Engineer: A glutamate sits among aromatic side chains on one strand of our target, a DUF3284 domain-containing protein from Erysipelotrichaceae.

The target sequence is MTLEKFDNSEYIQVSELLNVSSKTFFDEIVRSILGDIQRQTNRKMHASQLKSGLTYKKKISGRSSKNAEVIIKILECVPSKIYSASFTSEIDITTVTYEIEEKEENKICVTYTETFKLLSGKKLRSQSKLHKMYLHKKSEKKSRKLLKHIEEYILMNQNKE

The starting minibinder is DDDDDDIDEFLRRIYYQSFFFVSYLLKKAGGNSEEAARVLSFLLRFFDDPEELEDFLDFFFND

Folding the sequences together gives this model.
């Protein structure tokens, strides 16, 4: 019996303290999401339209996989508190969640959570435990960097004004 | 082949994490050369090296 849980594909969670307000951080996420939707679908949307259930598709091409399709669905979008989306491919479903907790004026804790599940009867082609641990650690490192880069971007823009 | 599958899996995960932010930054970069330089600097610092960034951009743009 193969133990699917050794794949390290189920759960990533990181938290960072950022020196920005909850509104500013969330507004930057929203602005970014609206830009992505416009790029992927040619739909120019307003922030109030980012509702649970909003769905769009993207075709992606990698080295071994050409024109694979991913279905992107907004799961939750609560101003200054939470943003969540799911990504469904042929073999798996991944959910990402950004949770914002205001600690002080202009100091927030952002928790990024990523979960994945293989669809029934599917397996990742790579079965190497070392490769999976490496990808998991690399993805965790990238999520921490992303939060810090968003903070840096916000702070740079505030200083320009 | 297995290396290519691992790279594709990694690129999908990075895309899911950052797709909105990268798309937004690239849109801003189209506005002027000063913003483009700042966006490139962010992307180069986010990715471990230029090859990783290039792989991601190819994956991201589906070209």
């Amino acid at each position: 019996m193969t133990l699917e849980k050794f794949d390290n594909s189920e759960y990533i969670q990181v938290s960072e303290l950022l020196n920005v307000s909850s509104k500013t951080f969330f507004d930057e996420i929203v602005r970014s999401i609206l830009g992505d939707i416009q790029r992927q679908t040619n739909r120019k949307m307003h922030a109030s339209q980012l509702k649970s259930g909003l769905t769009y598709k993207k075709k992606i091409s990698g080295r071994s996989s050409k024109n694979a399709e991913v279905i992107i669905k907004i799961l939750e979008c609560v101003p200054s508190k939470i943003y969540s989306a799911s990504f469904t491919s042929e073999i798996d479903i991944t959910t990402v969640t950004y949770e914002i907790e205001e600690k002080e004026e202009n100091k927030i804790c952002v928790t990024y959570t990523e979960t994945f599940k293989l669809l029934s009867g599917k397996k990742l082609r790579s079965q190497s435990k070392l490769h999976k641990m490496y990808l998991h650690k690399k993805s965790e490192k990238k999520s921490r960097k992303l939060l810090k880069h968003i903070e840096e971007y916000i702070l740079m823009n505030q200083n320009k004004e | 082949d297995d290396d290519d599958d691992d790279i594709d899996e990694f690129l999908r995960r990075i895309y899911y994490q950052s797709f909105f932010f990268v798309s937004y930054l690239l849109k801003k970069a189209g506005g002027n050369s000063e913003e483009a330089a700042r966006v490139l600097s962010f992307l180069l610092r986010f990715f471990d090296d230029p090859e990783e960034l290039e792989d991601f951009l190819d994956f991201f743009f589906n070209d």

Analyst: Every structure and outcome here is a computer prediction, with nothing measured. Each trial makes swaps in the template, the best binder so far.

Engineer: What does Q17K+L25E+F42M+D58K do?

Analyst: Predicted affinity increases, making this the template. Gln17, in the binder's first helix, hydrogen-bonded to that glutamate, Glu114. Lysine makes it a salt bridge and also lies against target Leu146, a plausible gain. Binder position 25 moves from target Tyr153 to Arg39, Met42 keeps most of the phenylalanine's contacts, and the binder's Lys58 has no lasting partner. No swap earns the credit alone.

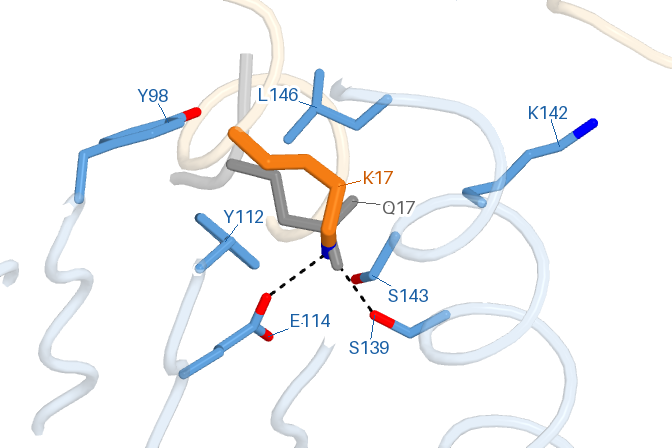
Q17K near target Glu114 and Leu146, with the old side chain gray, the new one orange and target residues blue. Dashes in these pictures mark polar contacts in a single prediction; the discussion ignores those that don't recur across predictions.

Engineer: And D5E+F46Q?

Analyst: Predicted affinity decreases sharply, and no reliable pose emerges. Binder Asp5 paired with target Lys66, while Phe46, in the second helix, rested against target Lys142, Lys145 and His149. A ring can cover the greasy stems of lysines, which polar glutamine probably does poorly.

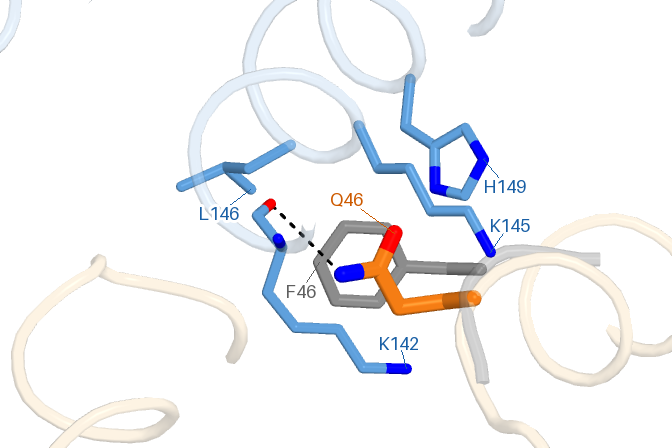
F46Q beside target Lys142, Lys145 and His149.

Engineer: What about D8Y+R13Y+F46W+F59T?

Analyst: That is computed to be strongly unfavorable, with no dependable placement. The binder gives up Asp8's hydrogen bonds to the target loop at Arg63 and Ser64, Arg13's salt bridge to target Glu10, and Phe59's ring against the same loop. Tryptophan may be too bulky at 46, but the causes cannot be separated.

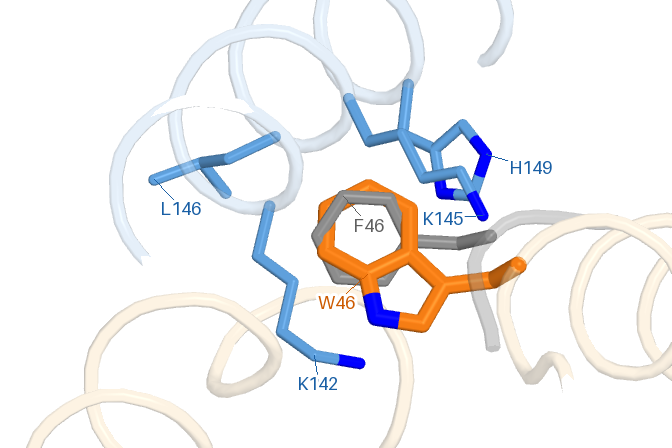
F46W beside target Lys142, Lys145 and Leu146.

Engineer: How does D5E+E25D+F46H+E52A fare?

Analyst: Predicted affinity decreases steeply, leaving the pose unresolved. Alanine cannot keep binder Glu52's salt bridge to target Lys138, and both swapped acids change reach. Histidine is more polar than Phe46. That position may need phenylalanine's size and greasiness together, though it never changes alone.

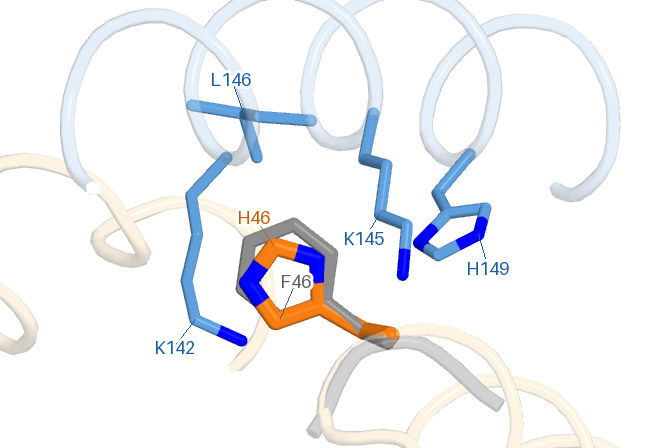
F46H with target Lys142, Lys145 and His149.

Engineer: What happens with E9A+E25Y?

Analyst: The pair is computed to be unfavorable, and the binder shifts. Ala9 escapes the glutamate's like-charge approach to target Asp92 and touches Phe116, while Tyr25 leaves target Arg39 for Tyr153. Those look reasonable, so the cost may lie in lost hydrogen bonds, from binder Asp6 to target His131 and binder Tyr15 to target Asp36.

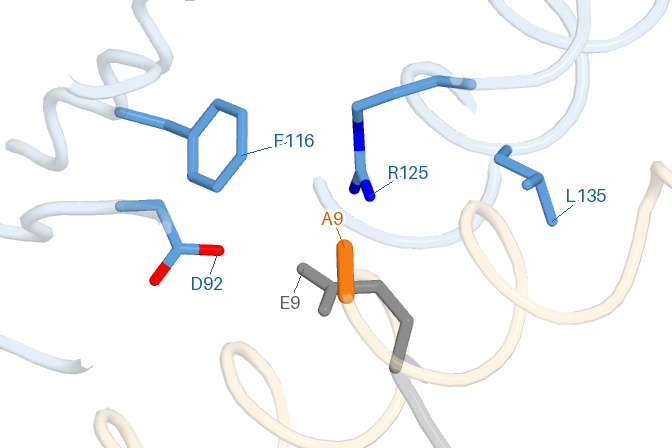
E9A near target Asp92, Phe116 and Leu135.

Engineer: Take D6E+F20P+S23T.

Analyst: Predicted affinity decreases. The longer Glu6 keeps its hydrogen bond to target His131 and also reaches Gln127 and Leu135. Binder positions 20 and 23 only grazed the target, and Thr23 now has no stable contact. These changes don't explain the drop.

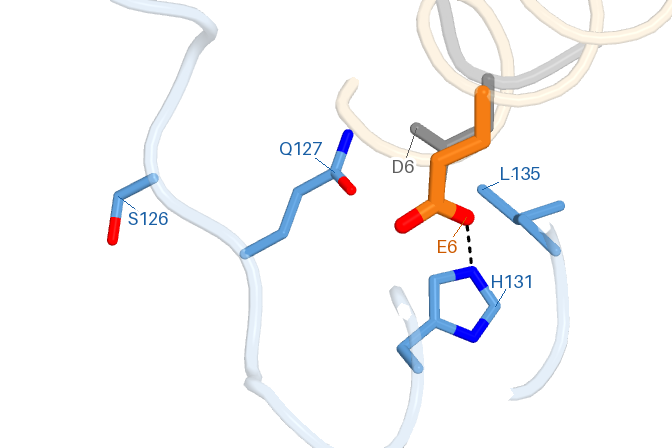
D6E with target Gln127, His131 and Leu135.

Engineer: And R13S+Y16F?

Analyst: This is computed to be highly unfavorable, with no trustworthy pose. Binder Tyr16 lay against target Val70, Phe87 and Thr94, and phenylalanine removes only its hydroxyl. Serine forfeits Arg13's salt bridge to target Glu10, which seems the likelier cost.

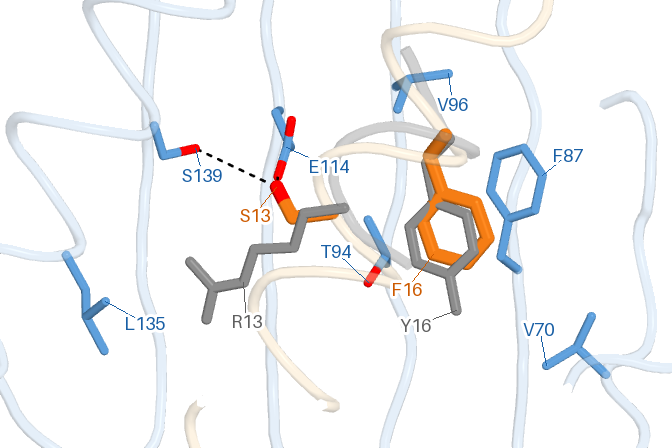
Y16F and R13S by target Val70, Phe87, Thr94 and Glu114.

Engineer: What of D5E+R38L+E51Q+F59L?

Analyst: Predicted affinity decreases greatly, and the binder's position becomes uncertain. Its Arg38 leaned on target Met156, while Glu51 hardly met the target. Phe59, in the third helix, covered target Ser61, Gly62 and Arg63. A flat ring may suit that loop better than branched leucine.

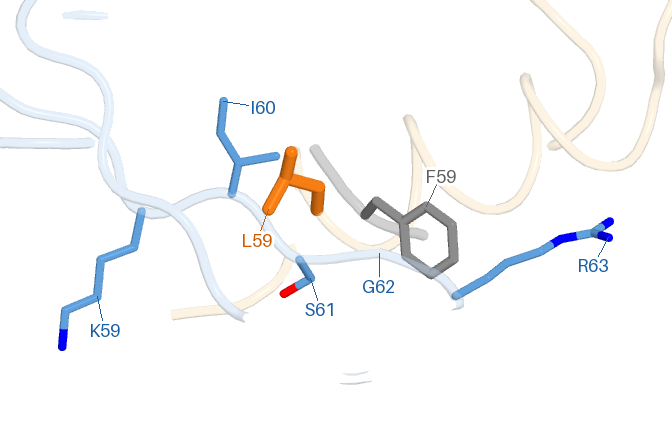
F59L, overlaid on the earlier design's pose, by target Ser61, Gly62 and Arg63.

Engineer: How about D8N+F10M+E25I+F59L?

Analyst: It is computed to be very unfavorable. Asn8 loses the aspartate's hydrogen bonds to the target loop, and Leu59 trades the ring's packing for a backbone hydrogen bond to target Ser61. Met10 exchanges target Lys142 for Leu135, and Ile25 moves to target Tyr153. A looser hold on the loop may contribute.

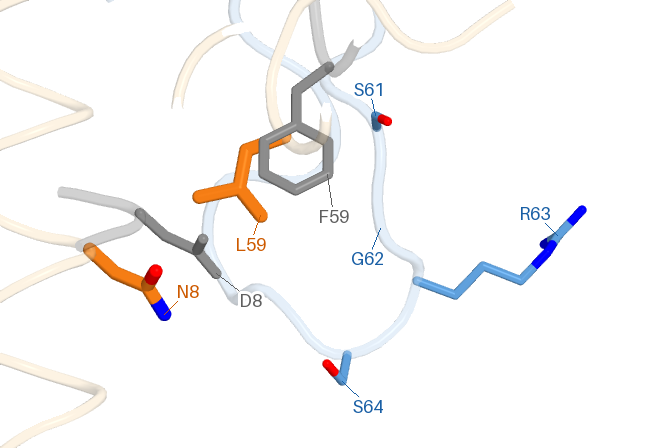
F59L and D8N along target Ser61, Gly62, Arg63 and Ser64.

Engineer: What comes of I14L+F20P+K27E?

Analyst: Predicted affinity increases, and this becomes the template, in a shifted pose. Binder Lys27 hydrogen-bonded to target Tyr153 and Asn157 but sat near the like-charged Arg31. Glu27 instead pairs with target Arg39, so the charge reversal plausibly helps. Pro20 nestles against target Ser32 and Ile33, and Leu14 still meets target Lys142. F20P also appeared in a losing set, so its value is unsettled.

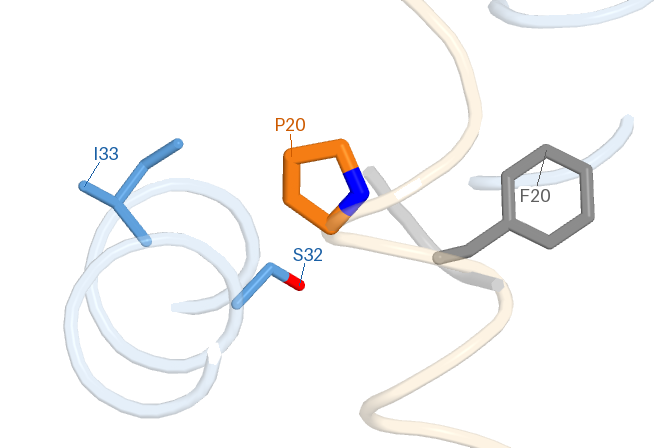
F20P by target Ser32 and Ile33, with the old binder overlaid on the new pose.

Engineer: Then D6E+Y16L+D55Y+D63Q?

Analyst: The set is computed to be favorable and is carried forward. Glu6 extends from target His131 to Gln127 and Lys132. Leu16 keeps target Phe87 and trades Val70 and Thr94 for Ile60, a suitably hydrophobic partner. Tyr55 gives up a salt bridge to target Arg63, and binder position 63 stays free. Binder Phe10 also regains target Lys142. The added packing may help, though D6E previously accompanied a loss.

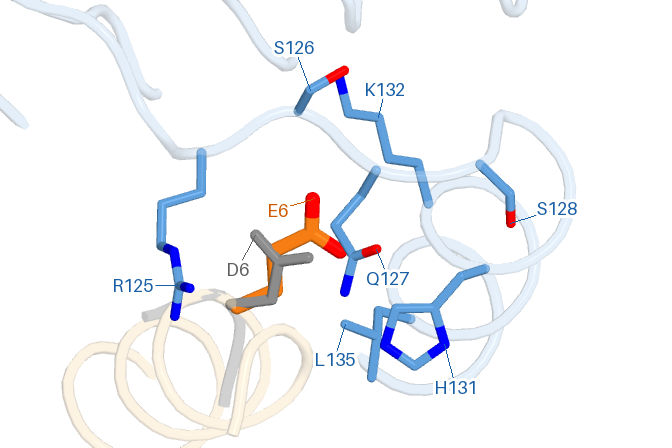
D6E among target Gln127, His131 and Lys132.

Engineer: What does E6L+K17S+L43N+E52W give?

Analyst: A large decrease in predicted affinity, with no credible pose. Serine cannot reproduce Lys17's salt bridge to target Glu114, nor tryptophan Glu52's bridges to target Lys138 and Lys142. The binder also loses the acid at 6, and asparagine at 43, hardly an interface position, could weaken its helix. Lost charge pairing is a reasonable suspect.

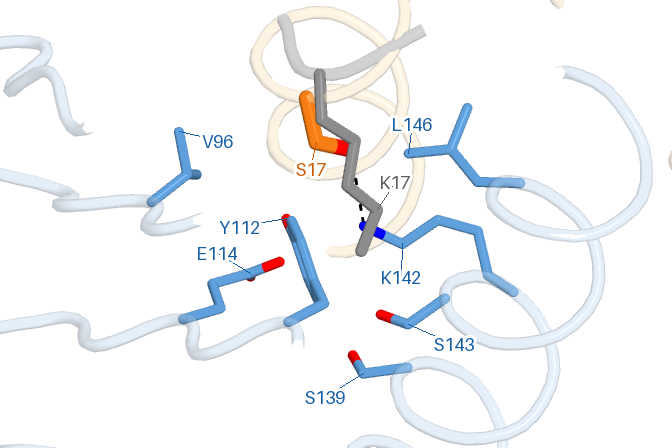
K17S near target Glu114, Ser143 and Leu146.

Engineer: And F10I+L16V+K28R?

Analyst: That is computed to be markedly unfavorable, and the pose moves. Binder Phe10 spanned target Leu135, Lys138, Ser139 and Lys142, whereas isoleucine reaches only Leu135. Val16 leaves target Ile60 for Thr94 and Val96, and Arg28 approaches the positive target residues Arg31 and Lys160. Lost coverage and repulsion could both matter.

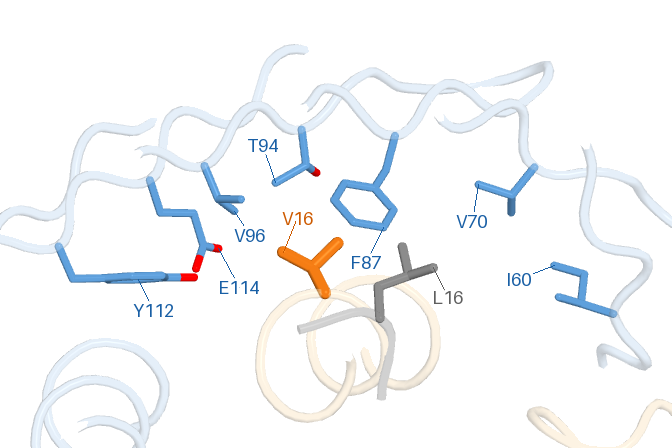
L16V among target Ile60, Phe87, Thr94 and Val96.

Engineer: How does F10Y+E25A+E35Q+F59N turn out?

Analyst: Predicted affinity decreases. Tyr10 keeps most of the ring's contacts but, like methionine and isoleucine, misses target Lys142. Ala25 loses the hydrogen bond that Glu25 now makes to target His149. Gln35 reduces a salt bridge with target Lys160 to a hydrogen bond, while Asn59 stays on the loop. Several small losses may add up.

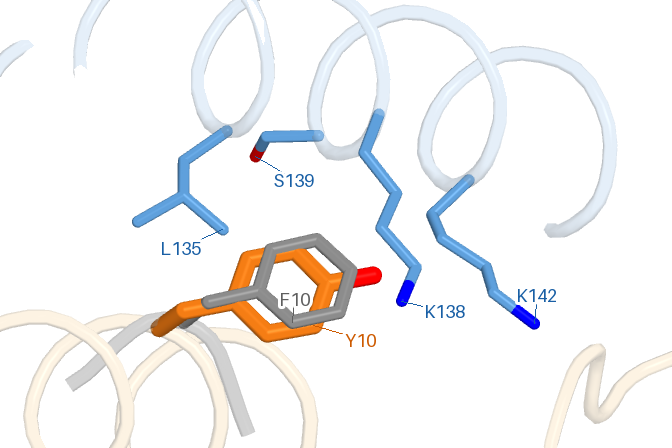
F10Y beside target Leu135, Lys138, Ser139 and Lys142.

Engineer: What about D5E+F19E?

Analyst: Predicted affinity increases, giving a new template. Binder Phe19 rested against target Lys58, and glutamate forms a salt bridge with it, perhaps outweighing the nearby negative charge of target Asp36. Glu5 only brushes the target, so position 19 is the likelier source. This also suggests D5E was not the main problem in earlier sets.

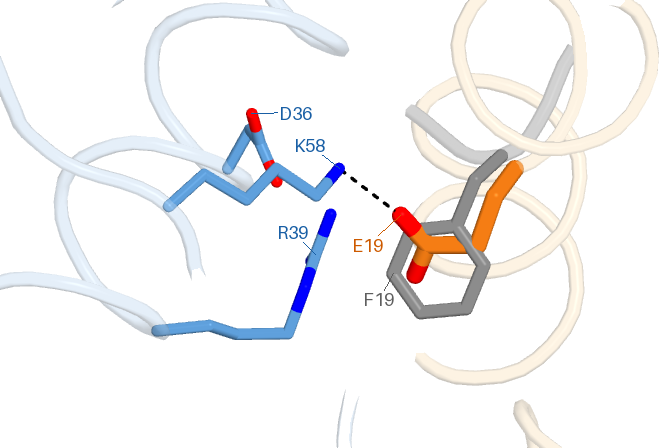
F19E near target Asp36, Arg39 and Lys58.

Engineer: And D3H+E9L+R13V+E25M?

Analyst: The combination is computed to be heavily unfavorable. His3 settles against target His131, and Leu9 against target Phe116 and Leu124. However, Val13 loses arginine's salt bridges to target Glu10 and Glu114, and Met25 loses the hydrogen bond to target His149. The new packing apparently cannot replace those polar links.

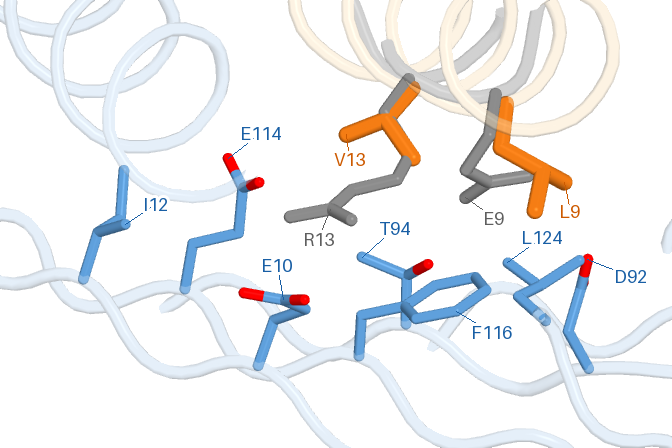
R13V and E9L near target Glu10, Glu114, Phe116 and Leu124.

Engineer: What does E25L+F59Q do?

Analyst: Predicted affinity decreases drastically, with no convincing pose. Leucine cannot make Glu25's hydrogen bond to target His149, and glutamine lacks the ring that Phe59 laid across target Ile60, Gly62 and Arg63. Either loss could be responsible.

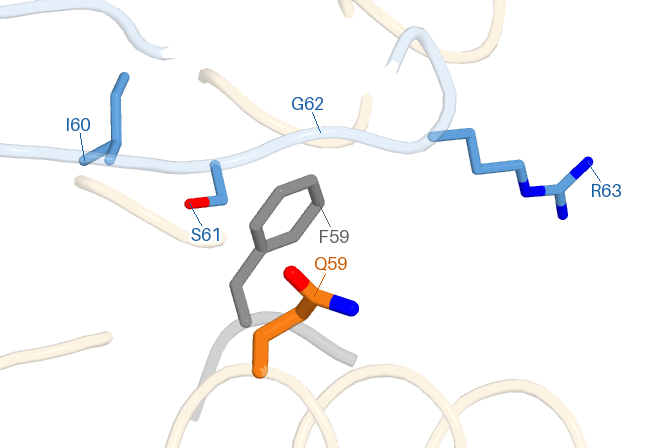
F59Q along target Ile60, Gly62 and Arg63.

Engineer: Which design comes out best?

Analyst: The template that gained D5E+F19E. Its predicted affinity is far above the start's, and its interface is modelled with confidence.

Its sequence is DDDDEEIDEFLRRLYLKSEPFVSYELEKAGGNSEEAARVLSMLLRFFDDPEELEYFLKFFFNQ

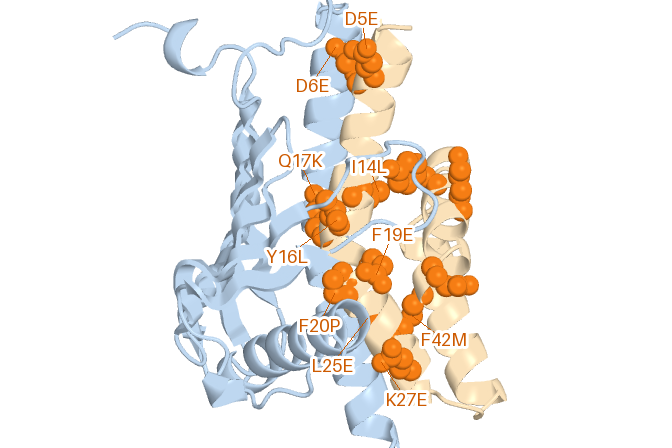
The final complex, with the target pale blue, the binder pale orange and side chains that differ from the start as orange spheres.

Engineer: So what does this target want from a binder?

Analyst: The predictions favor matched charges around a hydrophobic center, though these lessons all come from combined swaps. The binder's first helix supplies long basic side chains, Arg13 and Lys17, to the target's acidic strand patch at Glu10 and Glu114. Binder acids at 8, 19, 27, 35 and 52 meet target Arg63, Lys58, Arg39, Lys160 and the Lys138/Lys142 pair, respectively, while binder Glu25 hydrogen-bonds to target His149.

They also favor phenylalanine at binder positions 10 and 46, against the lysine-rich target helix, and at 59, over the loop around Gly62. Binder Leu16 covers target Ile60, and the unvaried Phe21 and Tyr24 lie between target helices. They argue against replacing those phenylalanines, even with other aromatics at 10 or 46, removing the charges at 13, 17 or 25, or bringing a positive side chain close to target Arg31.